# Designing a minibinder against a Crp/Fnr family regulator

Our target was a Crp/Fnr family transcriptional regulator from Fournierella.

Target sequence: MYESSERENSPWITLDLEGWAPLTEGRAPVQYRKKAILFHQEDAADAVFIVKSGRLRITSYQEDGAEKQLYIAEKGALVGESSCLNGAVHQSSAVAIVDSLVWKIPVLELQEAMEHNWQLTQRVISLLCRKKDVFYRQILDLSFKQATHRNASQLVNLCRQYGKEHEKGVRISIHFTQQDISGIVNASRVTVGNVFNMFIDQGLLTREGKYFIVTDLEAMRNSAATEPAAPGNVKKQKSG

Starting binder sequence: DDDDDDDSFSFLKKIASREGFEKFLSKLGLTYDDVAAYAEKNGYGKFFDDDDDESPKKKALRAAFRALIALELALRRL

In silico complex, binder last:
Amino acid sequence: MYESSERENSPWITLDLEGWAPLTEGRAPVQYRKKAILFHQEDAADAVFIVKSGRLRITSYQEDGAEKQLYIAEKGALVGESSCLNGAVHQSSAVAIVDSLVWKIPVLELQEAMEHNWQLTQRVISLLCRKKDVFYRQILDLSFKQATHRNASQLVNLCRQYGKEHEKGVRISIHFTQQDISGIVNASRVTVGNVFNMFIDQGLLTREGKYFIVTDLEAMRNSAATEPAAPGNVKKQKSG
Amino acid sequence: DDDDDDDSFSFLKKIASREGFEKFLSKLGLTYDDVAAYAEKNGYGKFFDDDDDESPKKKALRAAFRALIALELALRRL
């Protein structure tokens, strides 16, 4: 399932706690029980959070209201830092998905510590780089899955409109290029090429001269289908 | 290859320049103007100011935030 696969590949941010000692030594963590919200998107951003134990889900709301999971933060992760360091409101929401202990650090304290502690600054930079890698992988995975669905759908439509029976399957009896398809499916030509190569490797598509042959139309239809989101736990524990 | 051996920062050095950053953005289907406008709207504008006198520390931090802001925009479009 698309959502299940995204969750299994969800990035987990974890680091040792010792590197945070300049900010956390002598400070009592705050307890957040499961489902507790640390901050909402658009809240004032005057503190950062360091996870001592537990697990937080970090999400962002899209312009259409859809919620998108960004990453999972565990022991040693720093959360809320980008909005605080810029003086902006929070651009994401943070919620505890298990009982968690979290240090709440005023942003001015973080800023002052970073000015006087290069090792701490390096730690923050490394964490930002890890978050960058996590987001980049998510973007690549989502873009490829979307392109796969869209290309399969277009190939099925082309079979419907221009298909002729062929010994190997259904031949799409017009000439078209990967560039032509890229405009229709809103993906780069390189991405379309990669999707076509994947279909060929899977035995769903082959080429004969200028023409493409869909060698397993039913499998291509299955690849065109949009699967519903299937998070592992859709129902809430609360009953009304 | 004369690049630094520090894997944590080699990407940041590449994108610290305008040209390197634009190359990174093109892989995301974004332009510099897309990201700069998004950043200004959402309060990230100061990370997109030019500062030739920035220390290497501050350049690395700014590059990291710029990359994350671009990735955030790319994710929102998906």

Every structure and binding outcome here was a computed prediction, with no experiment behind it.

## 1. N42S and L68A

We began with two mutations. In binder helix 3, N42 made a backbone hydrogen bond to target Q91; in helix 4, L68 sat among target L128, K131, K132 and F135.

N42S and L68A, applied together, yielded a far looser predicted binder, which could not be placed reliably. Losing the leucine's bulk was a plausible cause, but neither mutation was tested alone. The starting design remained the incumbent, our best so far.

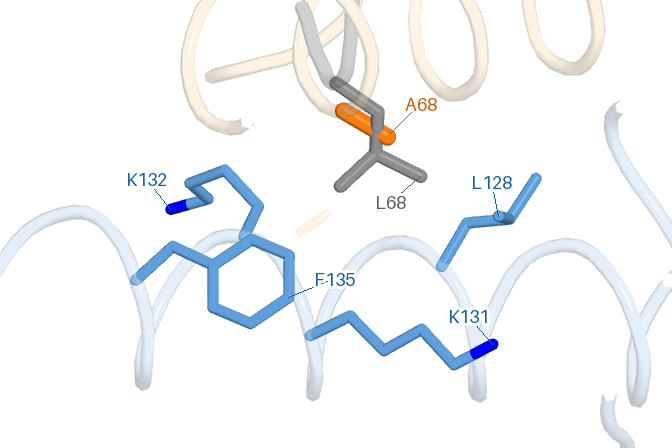
L68A, with the old side chain in gray, the new in orange, and target L128, K131, K132 and F135 in blue. Throughout, dashed lines are the polar contacts of just the one model drawn; the text goes by what most predictions agree on, which may be fewer bonds.

## 2. L12S

In binder helix 1, L12 rested against target C129. Basically, L12S pushed predicted binding sharply downward, leaving no dependable bound arrangement. Serine is small and polar, so it probably removed hydrophobic packing needed by the interface or the binder's own fold.

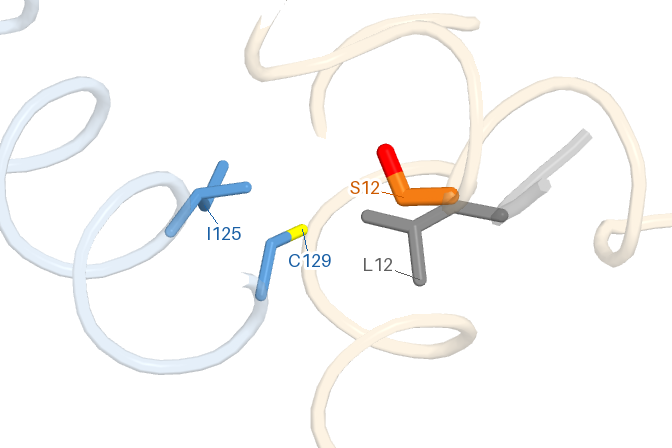
L12S beside target I125 and C129.

## 3. F65K

Back in helix 4, F65 lay against target S82, L85 and L128. Computed affinity following F65K turned out lower. The lysine reached target L85 and N86 but lost S82 and L128. A charge likely suited this leucine-rich patch poorly, and the starting design stayed.

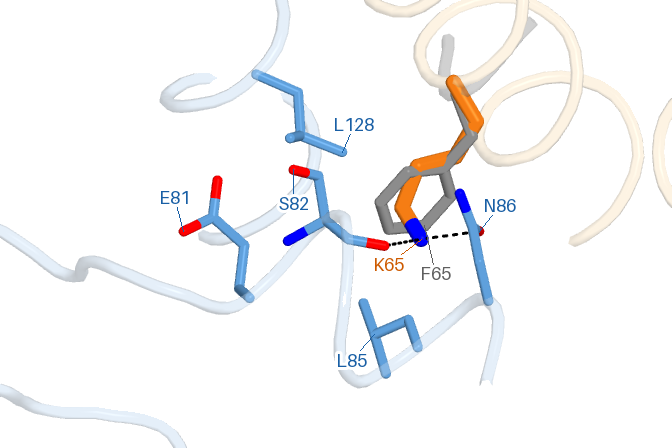
F65K with target E81, S82, L85, N86 and L128.

## 4. K57R and L78I

Binder K57, in helix 4, leaned on target W118. The terminal L78 touched target I139 and L142, with a backbone hydrogen bond to Q146.

K57R and L78I yielded a binder predicted to be about equivalent to the incumbent, and neither was kept. Arginine preserved the W118 contact, while isoleucine only grazed target Q62 and K68. Perhaps the binder's tip contributed little.

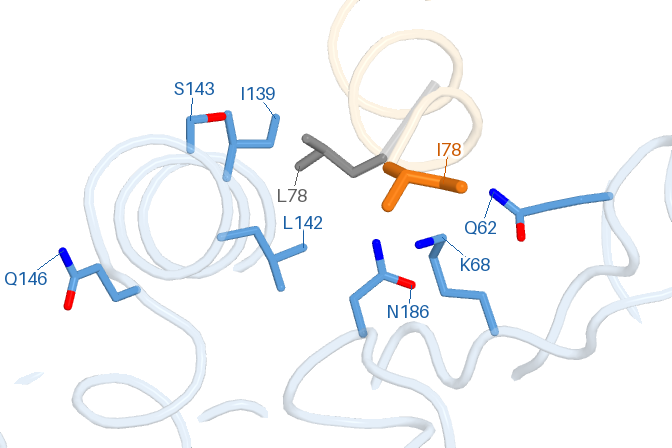
L78I with target Q62, K68, I139, L142 and Q146.

## 5. A60L

A60, in helix 4, just brushed target I125. Basically, A60L pushed predicted binding upward, and this candidate became the incumbent.

The leucine itself only skimmed target W118 and I125. But notice what happened elsewhere: binder F9 met target Q122, binder Y38 hydrogen-bonded to target Q91, and binder Y44 met target A88. The larger side chain may have adjusted how the whole binder sat.

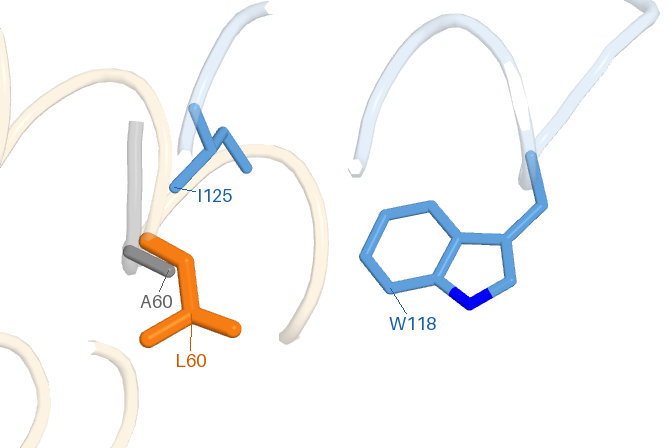
A60L near target W118 and I125.

## 6. S8D, K46S and E72K

In the binder's loops, S8 touched target C129, and K46 by now had no lasting partner. E72, in helix 4, lay against target Q91.

Modelled affinity following S8D, K46S and E72K turned out higher, and all three were carried forward. K72 kept Q91 and added target F135, while D8 and S46 made no persistent contact. Binder F9 lost target Q122, and binder I69 lost target L85. Lysine's long carbon chain may have suited the aromatic ring, although we could not separate the three effects.

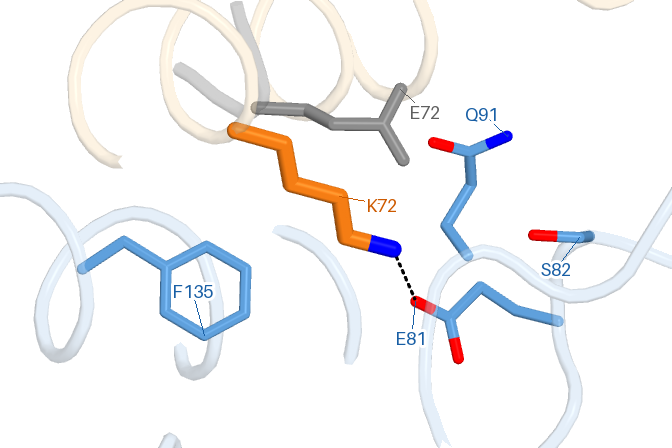
E72K with target E81, S82, Q91 and F135.

## 7. F65L, L71F and L75D

All three sites lay in helix 4. F65 contacted target E81, C84, L85 and L128; L71 met target K132, F135, Y136 and I139; and L75 met target F135, Q138 and I139.

Applied to the incumbent, F65L, L71F and L75D yielded a much looser predicted binder, with no trustworthy placement. One suspect was the aspartate, since burying a charge against hydrophobic residues is costly. Crowding by F71 could also have contributed.

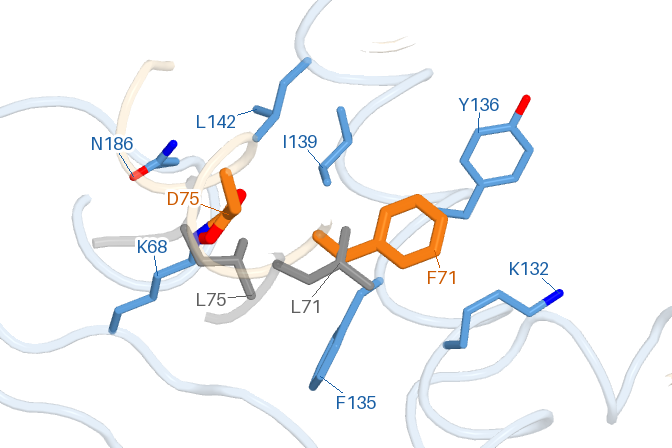
L75D and L71F with target K132, F135, Y136 and I139.

## 8. L28Y, L60Y and L75V

L28, in binder helix 2, touched target Y136. L60 lightly met target I125, and L75 still faced target F135, Q138 and I139.

Basically, L28Y, L60Y and L75V pushed computed binding far downward. No convincing complex emerged, so there were no new contacts to explain it. The tyrosines might have been too bulky, or the short, branched valine ill suited to its helix.

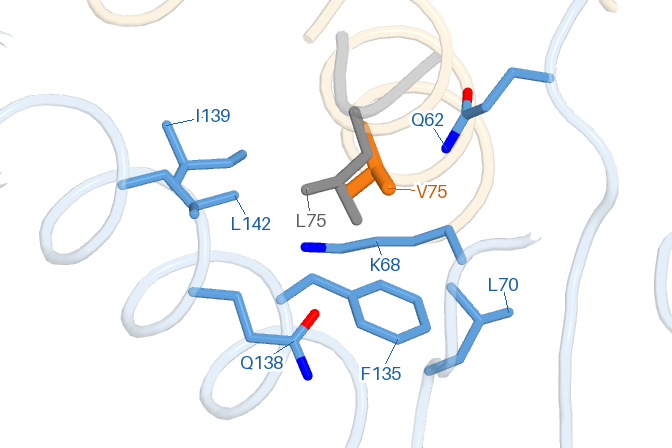
L75V with target K68, F135, Q138 and I139.

## 9. L71A and R76L

In helix 4, L71 lay across target K132, F135, Y136 and I139. R76 made a salt bridge with target E63 and a backbone hydrogen bond to Q62.

Predicted affinity following L71A and R76L turned out higher, giving us a new incumbent. A71 retained K132 and F135, while L76 kept the hydrogen bond and settled against target S60 and K68. Binder F9 regained target Q122, binder F24 reached target K132, and binder K72 hydrogen-bonded to the backbone of target Q91. Together, the mutations may have allowed a closer fit that outweighed the lost salt bridge.

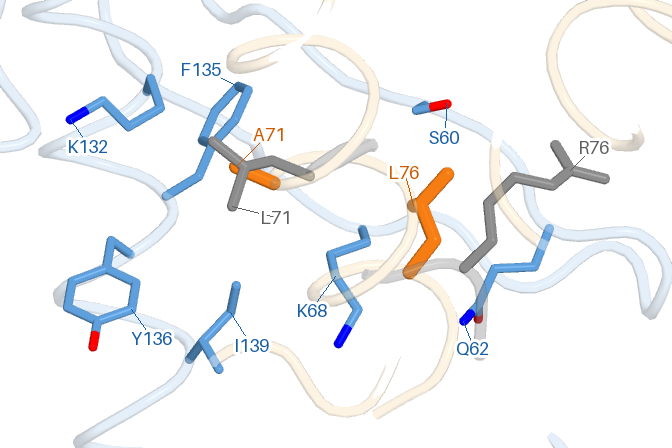
L71A and R76L with target S60, Q62, K68, K132 and F135.

## 10. F65M and K72D

Binder F65 covered target E81, C84, L85 and L128. K72 touched target L70 and F135, besides bonding to the Q91 backbone.

F65M and K72D yielded a looser binder in the prediction and were dropped. Methionine kept only L85 and L128, aspartate kept only F135, and binder A71 lost target K132, though binder L76 gained packing against target Q62. The short, acidic aspartate probably could not replace lysine's reach, but methionine may have shared the blame.

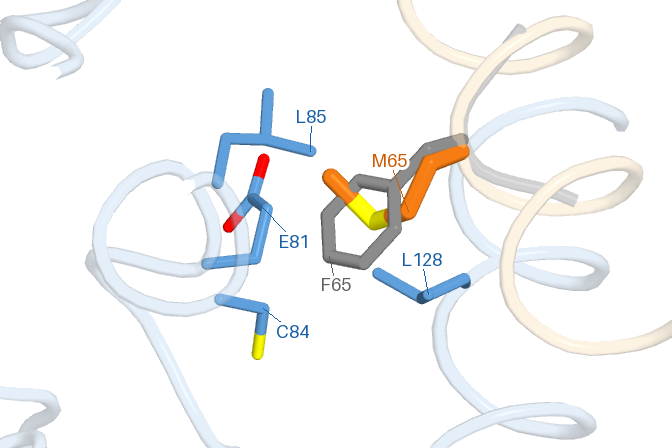
F65M with target E81, C84, L85 and L128.

## 11. A74V, L75I and R77G

Near the end of helix 4, A74 grazed target I139, L75 contacted target K68, F135, Q138 and I139, and R77 had no regular partner.

Basically, A74V, L75I and R77G pushed expected binding steeply downward. Yet V74 met I139, and I75 kept F135, Q138 and I139 while making a backbone hydrogen bond to K68. G77 stayed unengaged. Elsewhere, binder F24 and A71 lost target K132, and binder L78 lost target I139. Glycine and beta-branched residues favor helices less, so the helix end may have shifted.

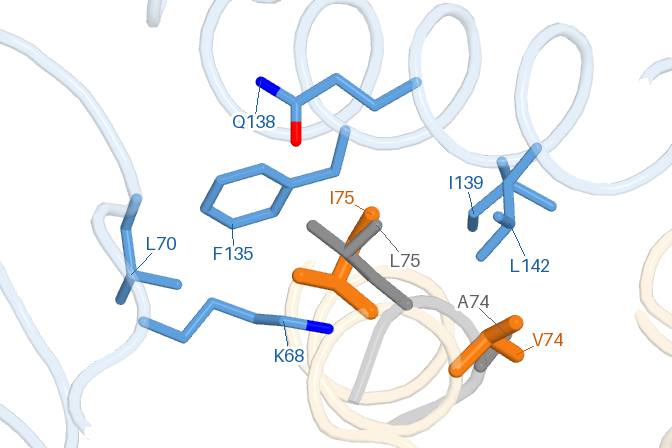
L75I and A74V with target K68, F135, Q138 and I139.

## 12. K41A

K41, in binder helix 3, had no sustained contact with the target. Computed affinity following K41A turned out essentially unchanged, and the incumbent stayed. Alanine found no partner either, which suggested that this side chain mattered little to the interface.

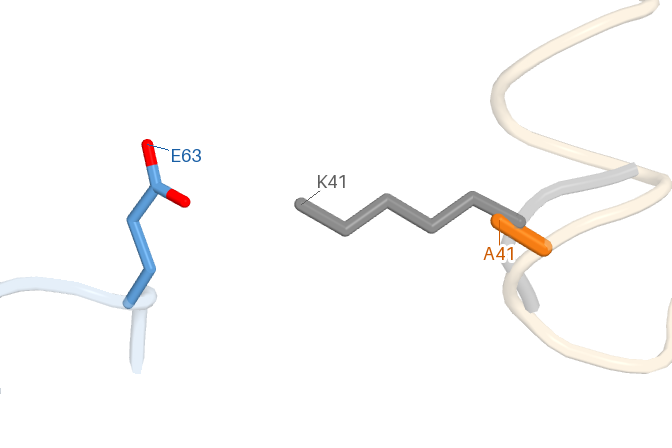
K41A with target E63.

## 13. Y44L and L75Y

The binder's loop residue Y44 rested on target Q91, and L75 sat among target K68, F135, Q138 and I139.

Y44L and L75Y yielded a binder modelled as roughly equal to the incumbent, and neither was adopted. L44 only brushed target S82, A88 and Q91. Y75 kept the leucine's partners, added target L70 and P231, and hydrogen-bonded to the backbone of target Q69; binder L78 also reached P231. Gains there may have offset weaker loop packing, or both mutations may have been neutral.

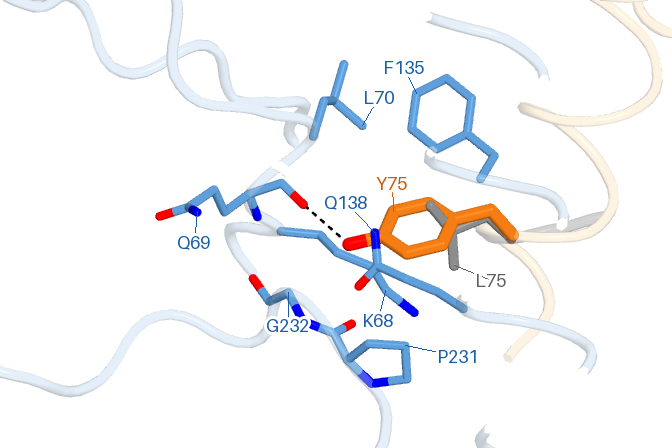
L75Y with target K68, Q69, L70, F135, Q138 and P231.

## 14. G43L and L75D

G43, in a binder loop, skimmed target N86, G87 and A88, while L75 occupied its patch around target F135 and I139.

Basically, G43L and L75D pushed predicted binding far downward, and the binder's position became uncertain. This echoed candidate 7 and strengthened the case against aspartate here, although replacing a flexible glycine could also have strained the loop.

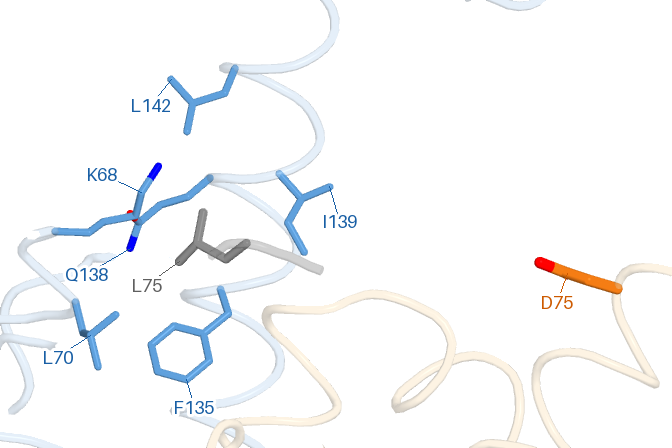
L75D, laid onto the incumbent's pose, with target K68, F135, Q138 and I139.

## 15. F9L, L61I and F65V

F9, in helix 1, touched target W118, Q122 and I125. In helix 4, L61 met target M114 and I125, and F65 met target E81, C84, L85 and L128.

Predicted affinity following F9L, L61I and F65V turned out about the same, so the incumbent stayed. L9 held its partners only lightly, and V65 merely grazed L128. However, I61 added target T121, binder K57 reached T121 and hydrogen-bonded to the backbone of target M114, and binder L76 pressed against target Q62. These gains may have compensated for the lost rings.

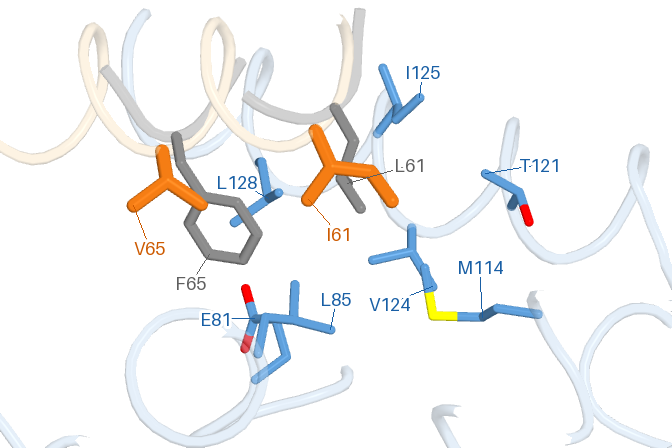
L61I and F65V with target L85, M114, T121, I125 and L128.

## What the target wanted from a binder

The overall best was candidate 9, carrying S8D, K46S, A60L, L71A, E72K and R76L. It was predicted to bind far better than the start, with a confidently modelled interface.

Final sequence: DDDDDDDDFSFLKKIASREGFEKFLSKLGLTYDDVAAYAEKNGYGSFFDDDDDESPKKKLLRAAFRALIAAKLALLRL

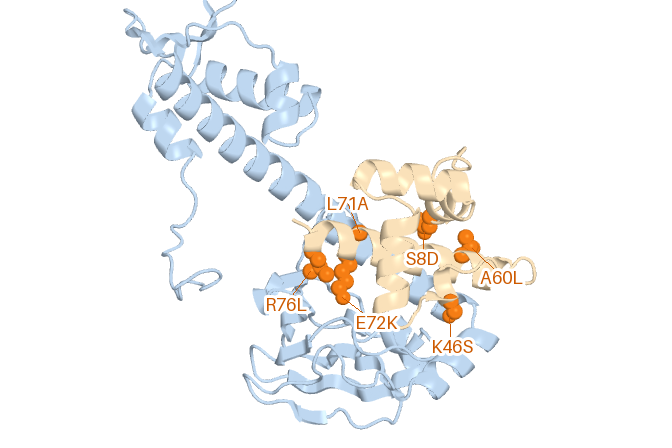
The final complex, with the target in pale blue, the binder in pale orange and side chains differing from the start as orange spheres.

So what did we learn? The predictions favored a largely hydrophobic face on binder helix 4, with L61, A64, F65, L68, A71 and L75 covering the target around I125, L128, K132, F135 and I139. Single mutations supported leucine at binder positions 12 and 60. With less certainty, since they came in combinations, the predictions favored alanine at 71, lysine at 72 reaching target Q91 and F135, and leucine at 76 beside target S60 and K68. Valine at 65 and tyrosine at 75 were tolerated alongside other mutations.

The predictions argued against serine at binder position 12 and lysine at 65. Combined mutations also cast suspicion on shrinking L68, on aspartate at 72 or 75, and on glycine or beta-branched residues near the end of helix 4.